A histidine on one helix of the target, a putative mobilization protein from Magnetofaba australis, meets both the first and third helices of an 87-residue minibinder. All structures and binding outcomes here are computed, and none is measured in an assay.

Target: MREKIAKYQREERDILQKQKKAERNRTMRKHSLMGEWLQSQVDQQRDGWSEEKLIDVLDAFLRNPRDRKLFGLPELEQNND

Starting binder: MSSSSSSAEGDAEEAKEFLLVHVWIFSMAQKDLEANGGRLEEDIRDAARSAIENIRRYLRENDSPAARAARGWLEELIEDFEELLAA

This is the structural model for those sequences.
Amino acid sequence: MREKIAKYQREERDILQKQKKAERNRTMRKHSLMGEWLQSQVDQQRDGWSEEKLIDVLDAFLRNPRDRKLFGLPELEQNND
Amino acid sequence: MSSSSSSAEGDAEEAKEFLLVHVWIFSMAQKDLEANGGRLEEDIRDAARSAIENIRRYLRENDSPAARAARGWLEELIEDFEELLAA
Repeated sequence: MREKIAKYQREERDILQKQKKAERNRTMRKHSLMGEWLQSQVDQQRDGWSEEKLIDVLDAFLRNPRDRKLFGLPELEQNND
Repeated sequence: MSSSSSSAEGDAEEAKEFLLVHVWIFSMAQKDLEANGGRLEEDIRDAARSAIENIRRYLRENDSPAARAARGWLEELIEDFEELLAA
């Protein structure tokens, strides 16, 4: 009796972990496709997207100096007091 | 007409642009991971960490209806970045 219960508990845990992994994979695939969609808009200069527009939007949100350098943006002026 | 400057429309456009460029960063990071056999390059790993910080800062600093509507999606995106970083 206890051995059968333990087996079913392991099998249930495995099923739930596979379902959770599948859900995360679907979400990550969705985000990947959206990013590829944006890249395609930029490459084709569709709907107001261009390399210049992409960089302008990134300029509004990137703060880290290494990230800004990655995209060719100047460092932000530091406002440390 | 062309001079319409509703703050609700500006907030919605900002939220859309914020989401799209961070999803684009995620896509770039995922491609880097796949190209390098399950290992992110250090510059890309830093960009993923910064993206998480940017999303958290955006949600903390923005309380518009558009930002609230995007919160669930942005929080899912943080989880996806964390999954990439754990790989």

Each step makes substitutions in the reference, the best binder so far, which is initially the starting design.

## Step 1: Phe18Ile

As a result of Phe18Ile, predicted affinity decreases sharply. Phe18, on binder helix 1, rests against target Phe61. Isoleucine gives up that pairing of aromatic rings, but the variant has no reliable placement, so the cause remains uncertain.

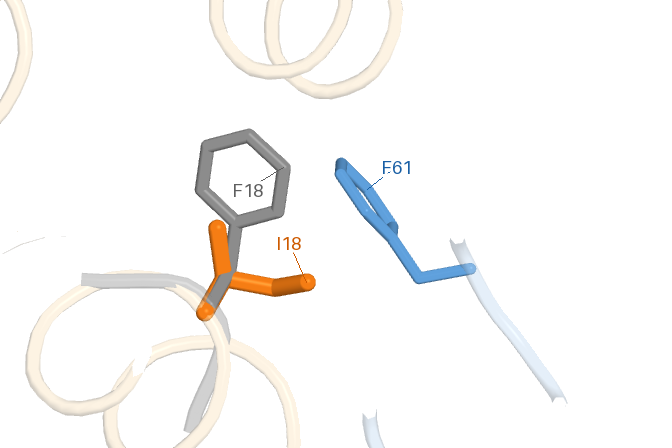
Phe18Ile is shown beside target Phe61, with the old side chain gray, the new one orange and target residues blue. Dashes in these pictures mark polar contacts in a single prediction; the text follows the consensus of the predictions, so the two can differ.

## Step 2: Glu17Ala

Consider Glu17Ala: relative to the reference, modelled affinity is greatly lowered. Glu17, on helix 1, forms a salt bridge with target Lys53 and touches target Val57. Alanine lacks both the charge and the reach, which may explain why no dependable complex emerges.

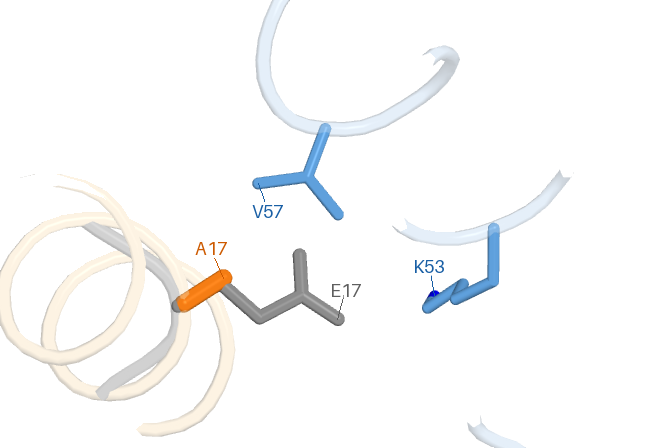
Glu17Ala, laid onto the reference pose, appears with target Lys53 and Val57.

## Step 3: Phe26Ile/Glu76Lys/Leu84Phe

Against the target, Phe26Ile/Glu76Lys/Leu84Phe makes for a far worse predicted binder. In the reference, Phe26 on helix 1 covers target Met28 and His31. On helix 3, Leu84 also meets Met28, and Glu76 grazes target Thr27, Lys30 and His31. Ring loss, charge reversal and added bulk could each contribute to the unresolved binding mode.

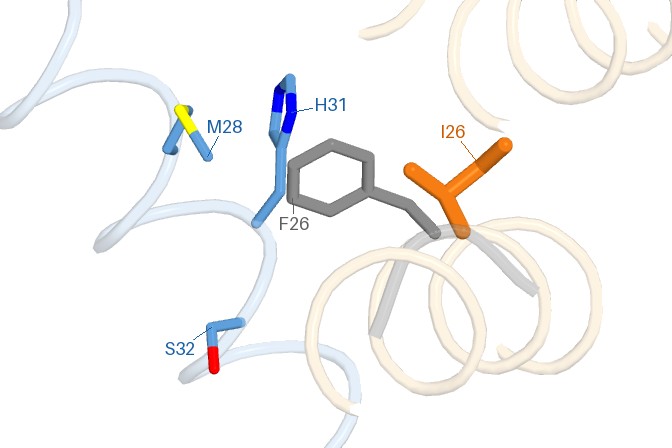
Phe26Ile is drawn with target Met28, His31 and Ser32.

## Step 4: Lys31Arg

The computed effect of Lys31Arg on binding is about neutral. Lys31, on helix 1, lies against target Glu36, whereas arginine finds no steady partner. Binder His22 and Ile25 gain contacts with target Phe61 and Leu58, respectively. The Glu36 contact appears dispensable, and the reference stays.

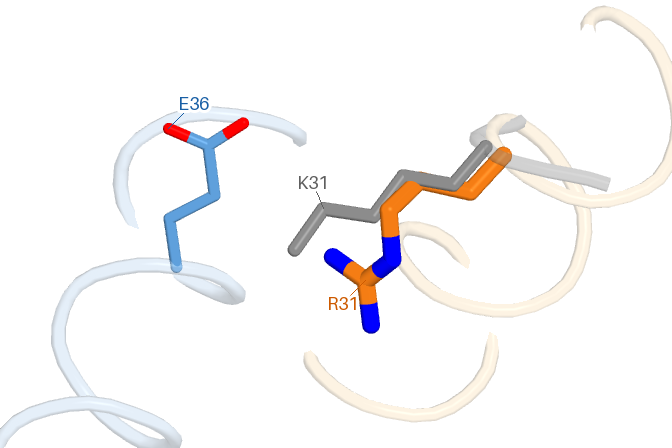
Lys31Arg is shown near target Glu36.

## Step 5: Leu20Ala

With Leu20Ala, predicted affinity decreases. Leu20, on helix 1, sits against target Trp37. A methyl group would bury less of that ring, a plausible cost, although the variant's position is uncertain.

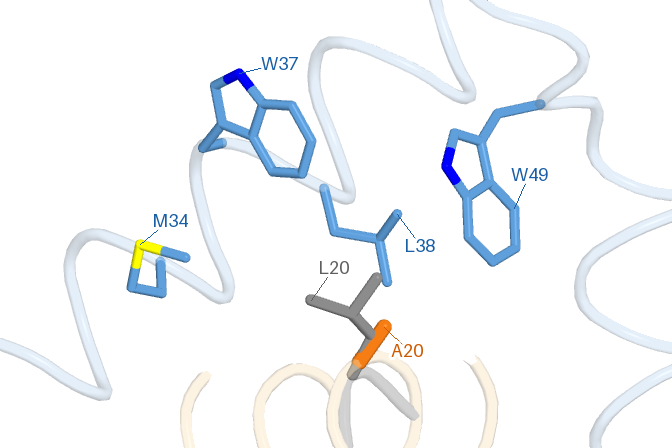
Leu20Ala appears with target Met34, Trp37, Leu38 and Trp49.

## Step 6: Glu83Asn

Glu83Asn leaves modelled affinity neither clearly raised nor lowered. Glu83, on helix 3, forms salt bridges with target Lys21 and Arg24 and touches target Met28, while asparagine only brushes Arg24. These charge pairs may contribute little because water competes for them. The reference is unchanged.

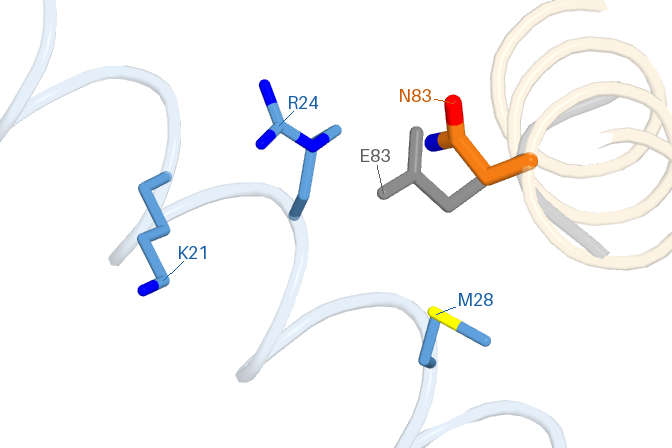
Glu83Asn is drawn with target Lys21, Arg24 and Met28.

## Step 7: Phe18Met

Phe18Met makes for a worse predicted binder, by less than Phe18Ile. Methionine replaces the ring facing target Phe61 with a flexible nonpolar chain, and the complex is again poorly defined. Hydrophobicity alone seems not to guarantee a fit.

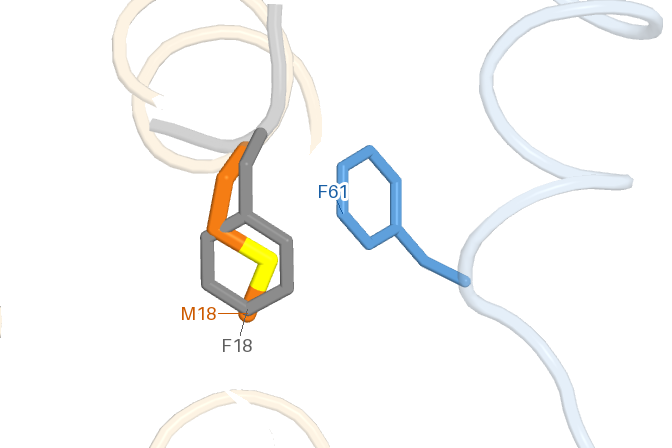
Phe18Met is shown beside target Phe61.

## Step 8: Glu14Leu/Glu17Met/Leu20His

The expected effect of Glu14Leu/Glu17Met/Leu20His on binding is strongly negative. These helix 1 positions originally meet target Phe61, Lys53 and Val57, and Trp37, respectively. Methionine cannot form the Lys53 salt bridge, and histidine makes a nonpolar position more polar. No convincing complex results, and the individual costs cannot be separated.

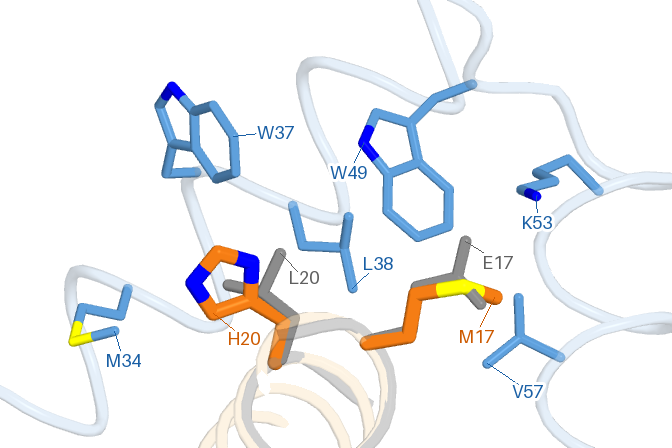
Glu17Met and Leu20His, laid onto the reference pose, appear near target Trp37, Lys53 and Val57.

## Step 9: Leu20Ala/Phe26Asp/Leu84Val

As a result of Leu20Ala/Phe26Asp/Leu84Val, computed affinity decreases steeply, with no settled orientation. Leu20Ala is already unfavorable alone. The other substitutions may add to the loss by putting a charge in place of the ring over target Met28 and His31 and shortening another Met28 partner.

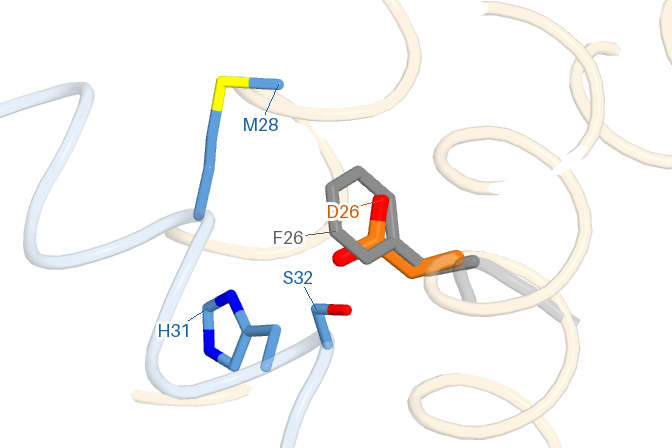
Phe26Asp, laid onto the reference pose, is drawn with target Met28, His31 and Ser32.

## Step 10: Glu14Asp/Leu20Phe/Leu84Thr

Consider Glu14Asp/Leu20Phe/Leu84Thr, for which predicted affinity is much lowered. The side chains facing target Phe61 and Met28 shrink, while the one facing target Trp37 grows. Lost contact or crowding could be responsible, but the variant is placed too uncertainly to tell.

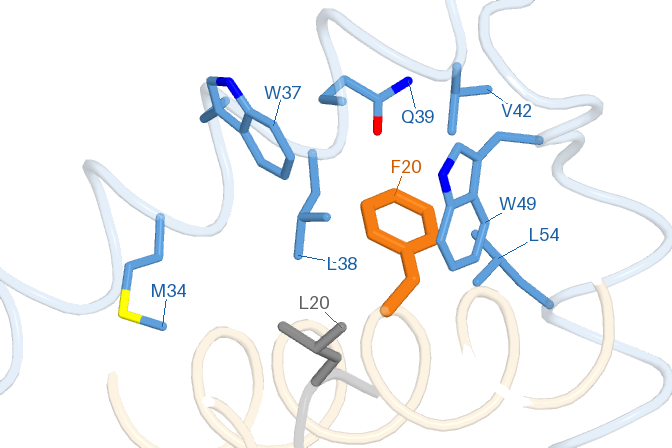
Leu20Phe is shown among target residues including Trp37, Leu38 and Trp49.

## Step 11: Lys31Gly

Lys31Gly makes for a worse modelled binder, with no trustworthy placement. Glycine removes the side chain beside target Glu36, but arginine loses that contact at no clear cost. Glycine's tendency to destabilize a helix is one possible explanation.

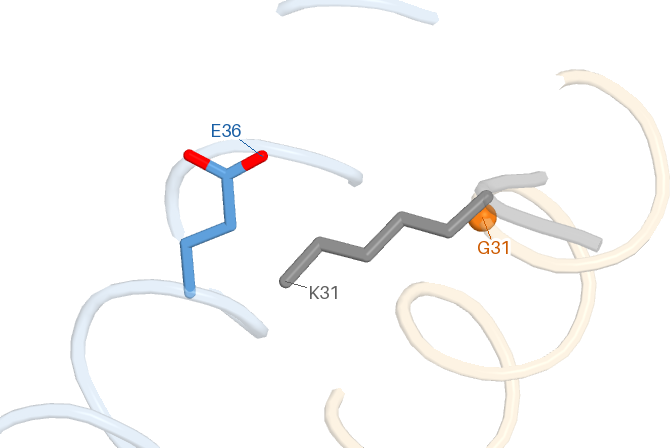
Lys31Gly appears near target Glu36.

## Step 12: Glu14Gln/Phe26Ile/Leu84Phe

The predicted effect of Glu14Gln/Phe26Ile/Leu84Phe is strongly negative, and the binding mode is unresolved. Glutamine removes a charge beside target Phe61, while the other substitutions repeat those of step 3 around target Met28. The recurrence casts suspicion on that pair without isolating either member.

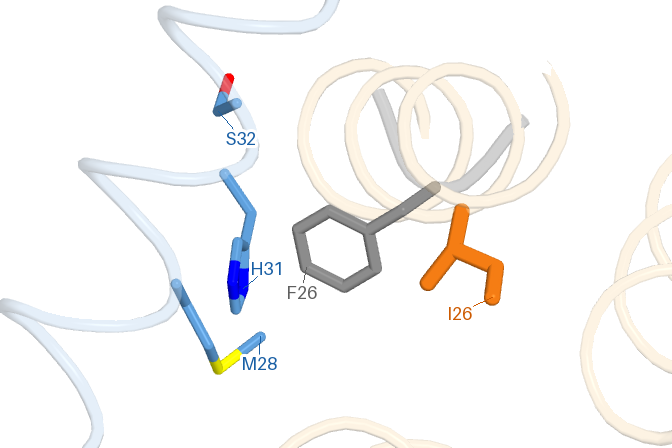
Phe26Ile, laid onto the reference pose, is shown with target Met28, His31 and Ser32.

## Step 13: Glu17Trp

With Glu17Trp, expected affinity falls sharply, and no reliable complex forms. Tryptophan offers ample surface for target Val57 but no charge for target Lys53. Together with the alanine result, this suggests that the acid matters more than bulk.

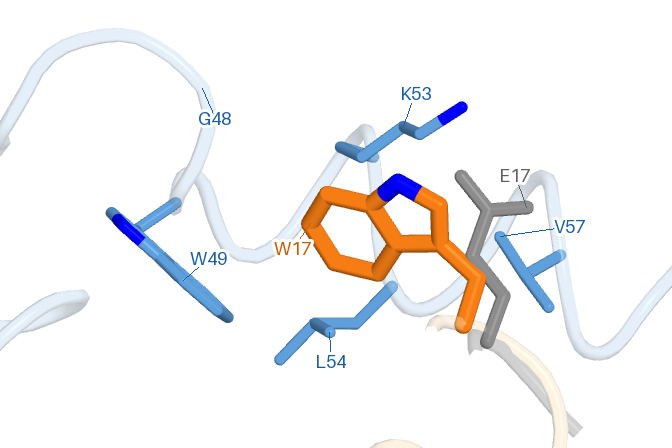
Glu17Trp is drawn among target residues including Trp49, Lys53 and Val57.

## Step 14: Met1Ser/Glu13Arg/Ala47Leu

Consider Met1Ser/Glu13Arg/Ala47Leu: predicted affinity is greatly raised, and this variant becomes the reference. Positions 1 and 13 make no steady target contact before or after. On helix 2, Ala47 only grazes target Asp67, whereas leucine fits against both Asp67 and Phe71. Added nonpolar burial is a plausible cause, though no variant isolates it.

Elsewhere, binder His22 reaches target Phe61, and binder Asp80 gains hydrogen bonds to target Thr27 and the Met28 backbone. Binder Glu14, Met28 and Ser50 lose their respective contacts with target Phe61, Phe71 and Asn64.

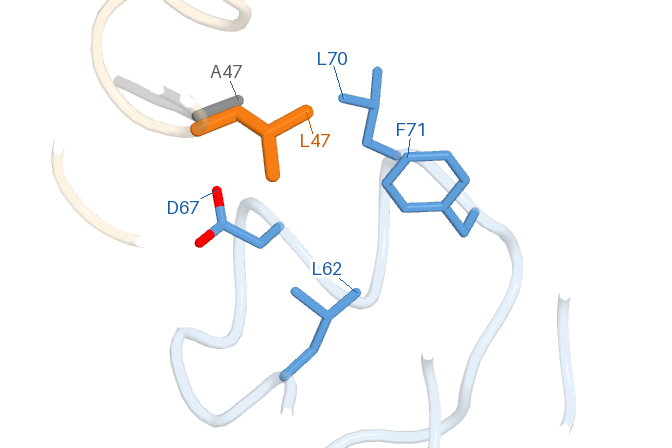
Ala47Leu is shown with target Leu62, Asp67, Leu70 and Phe71.

## Step 15: Asp80Ser

Asp80Ser makes for a better predicted binder and is carried forward. Asp80, on helix 3, hydrogen-bonds to target Thr27, His31 and the Met28 backbone. Serine keeps only His31, which it touches and hydrogen-bonds, and binder Trp73 loses its hold on that histidine. The contacts do not explain the gain, although a small neutral group may be cheaper to bury than a carboxylate.

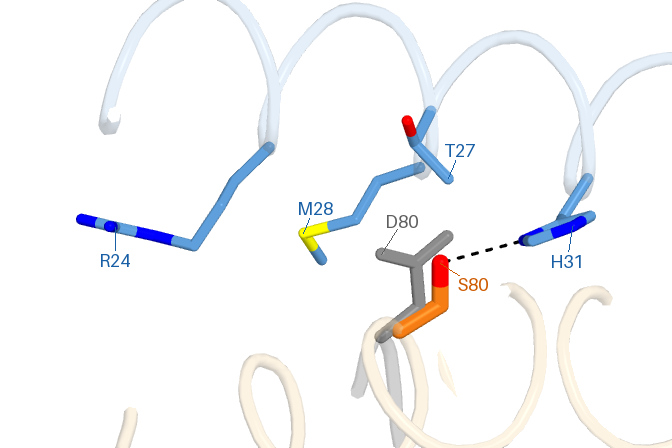
Asp80Ser appears with target Arg24, Thr27, Met28 and His31.

## Step 16: Lys31Ala/Leu77Met/Ser80Tyr

The modelled effect of Lys31Ala/Leu77Met/Ser80Tyr is strongly negative. Alanine drops a faint contact with target Glu36, and methionine keeps the helix 3 contact with target His31. Tyrosine lies against target Thr27 and His31 but lacks serine's hydrogen bond. Binder Leu20 also shifts from target Trp37 to Trp49, and binder Trp24 loses contact with target Gln39. Added bulk may unseat the binder, but no one substitution can be blamed.

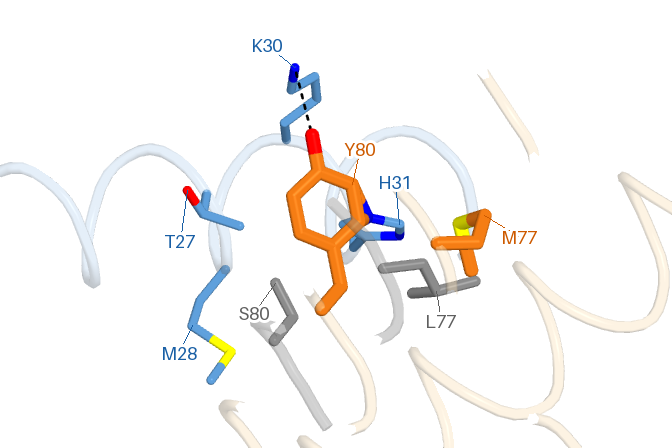
Ser80Tyr and Leu77Met are drawn with target Thr27, Met28, Lys30 and His31.

## Step 17: Phe18Val/Leu19Phe/Ala51Ser

After Phe18Val/Leu19Phe/Ala51Ser, predicted affinity roughly holds, and the reference stays. Valine still touches target Phe61, Phe19 adds a contact with target Met34 that leucine lacks, and position 51 remains without a partner. A ring at position 18 is therefore not essential in this background, perhaps because the new contact or the adopted substitutions compensate.

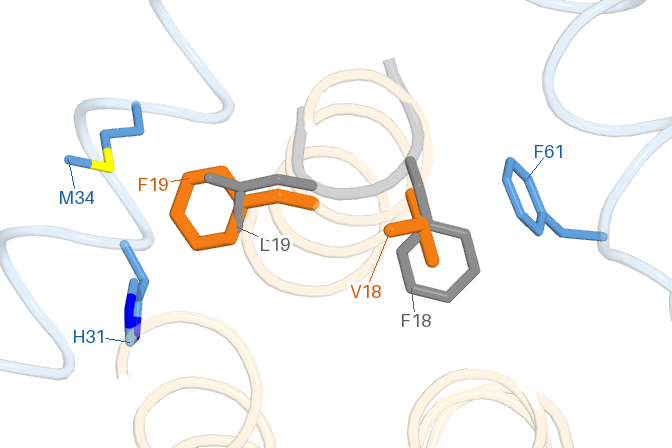
Phe18Val and Leu19Phe are shown with target His31, Met34 and Phe61.

## Step 18: Phe26Leu/Glu76Asp/Ser80Thr

Under Phe26Leu/Glu76Asp/Ser80Thr, computed affinity is far lower. Leu26 keeps target His31 but loses target Met28. Asp76 retains the reference's salt bridge with target Lys30 but no longer touches His31, while Thr80 keeps the His31 hydrogen bond and adds Met28. Binder Val23 also leaves His31, and binder Trp24 loses its hydrogen bond to target Gln39. Poorer fit around the histidine may be the shared cause.

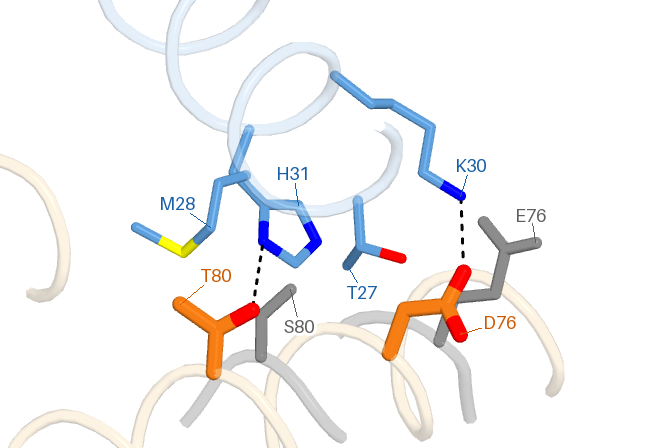
Ser80Thr and Glu76Asp appear with target Thr27, Met28, Lys30 and His31.

## The final design

The best design comes from step 15 and carries Met1Ser/Glu13Arg/Ala47Leu/Asp80Ser. It is predicted to bind far better than the start, with a confidently modelled interface.

Final binder: SSSSSSSAEGDAREAKEFLLVHVWIFSMAQKDLEANGGRLEEDIRDLARSAIENIRRYLRENDSPAARAARGWLEELIESFEELLAA

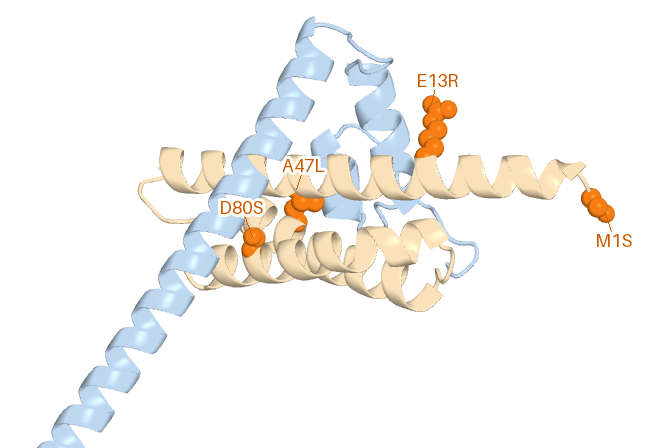
The final complex shows the target in pale blue and the binder in pale orange, with side chains that differ from the start as orange spheres.

## What the target wants

On binder helix 1, the predictions favor an acid at position 17 for target Lys53, leucine at 20 for target Trp37, and phenylalanine at 18 for target Phe61, though valine passes in one combination. Binder Trp24, never varied, spans target Leu38, Gln39, Leu54 and Phe71. On helix 2, they favor leucine at 47 beside target Phe71, with evidence from a combined step only. Around target His31, they favor a small, neutral hydrogen-bonding serine at 80 and retention of Phe26, whose replacements all come in unfavorable combinations.

The predictions argue against removing the charge at 17, trimming 20 to alanine, placing isoleucine or methionine at 18, or putting glycine at 31. Reshaping several side chains around target His31 and Met28 at once also fares poorly, whereas the salt bridges of binder Glu83 appear expendable.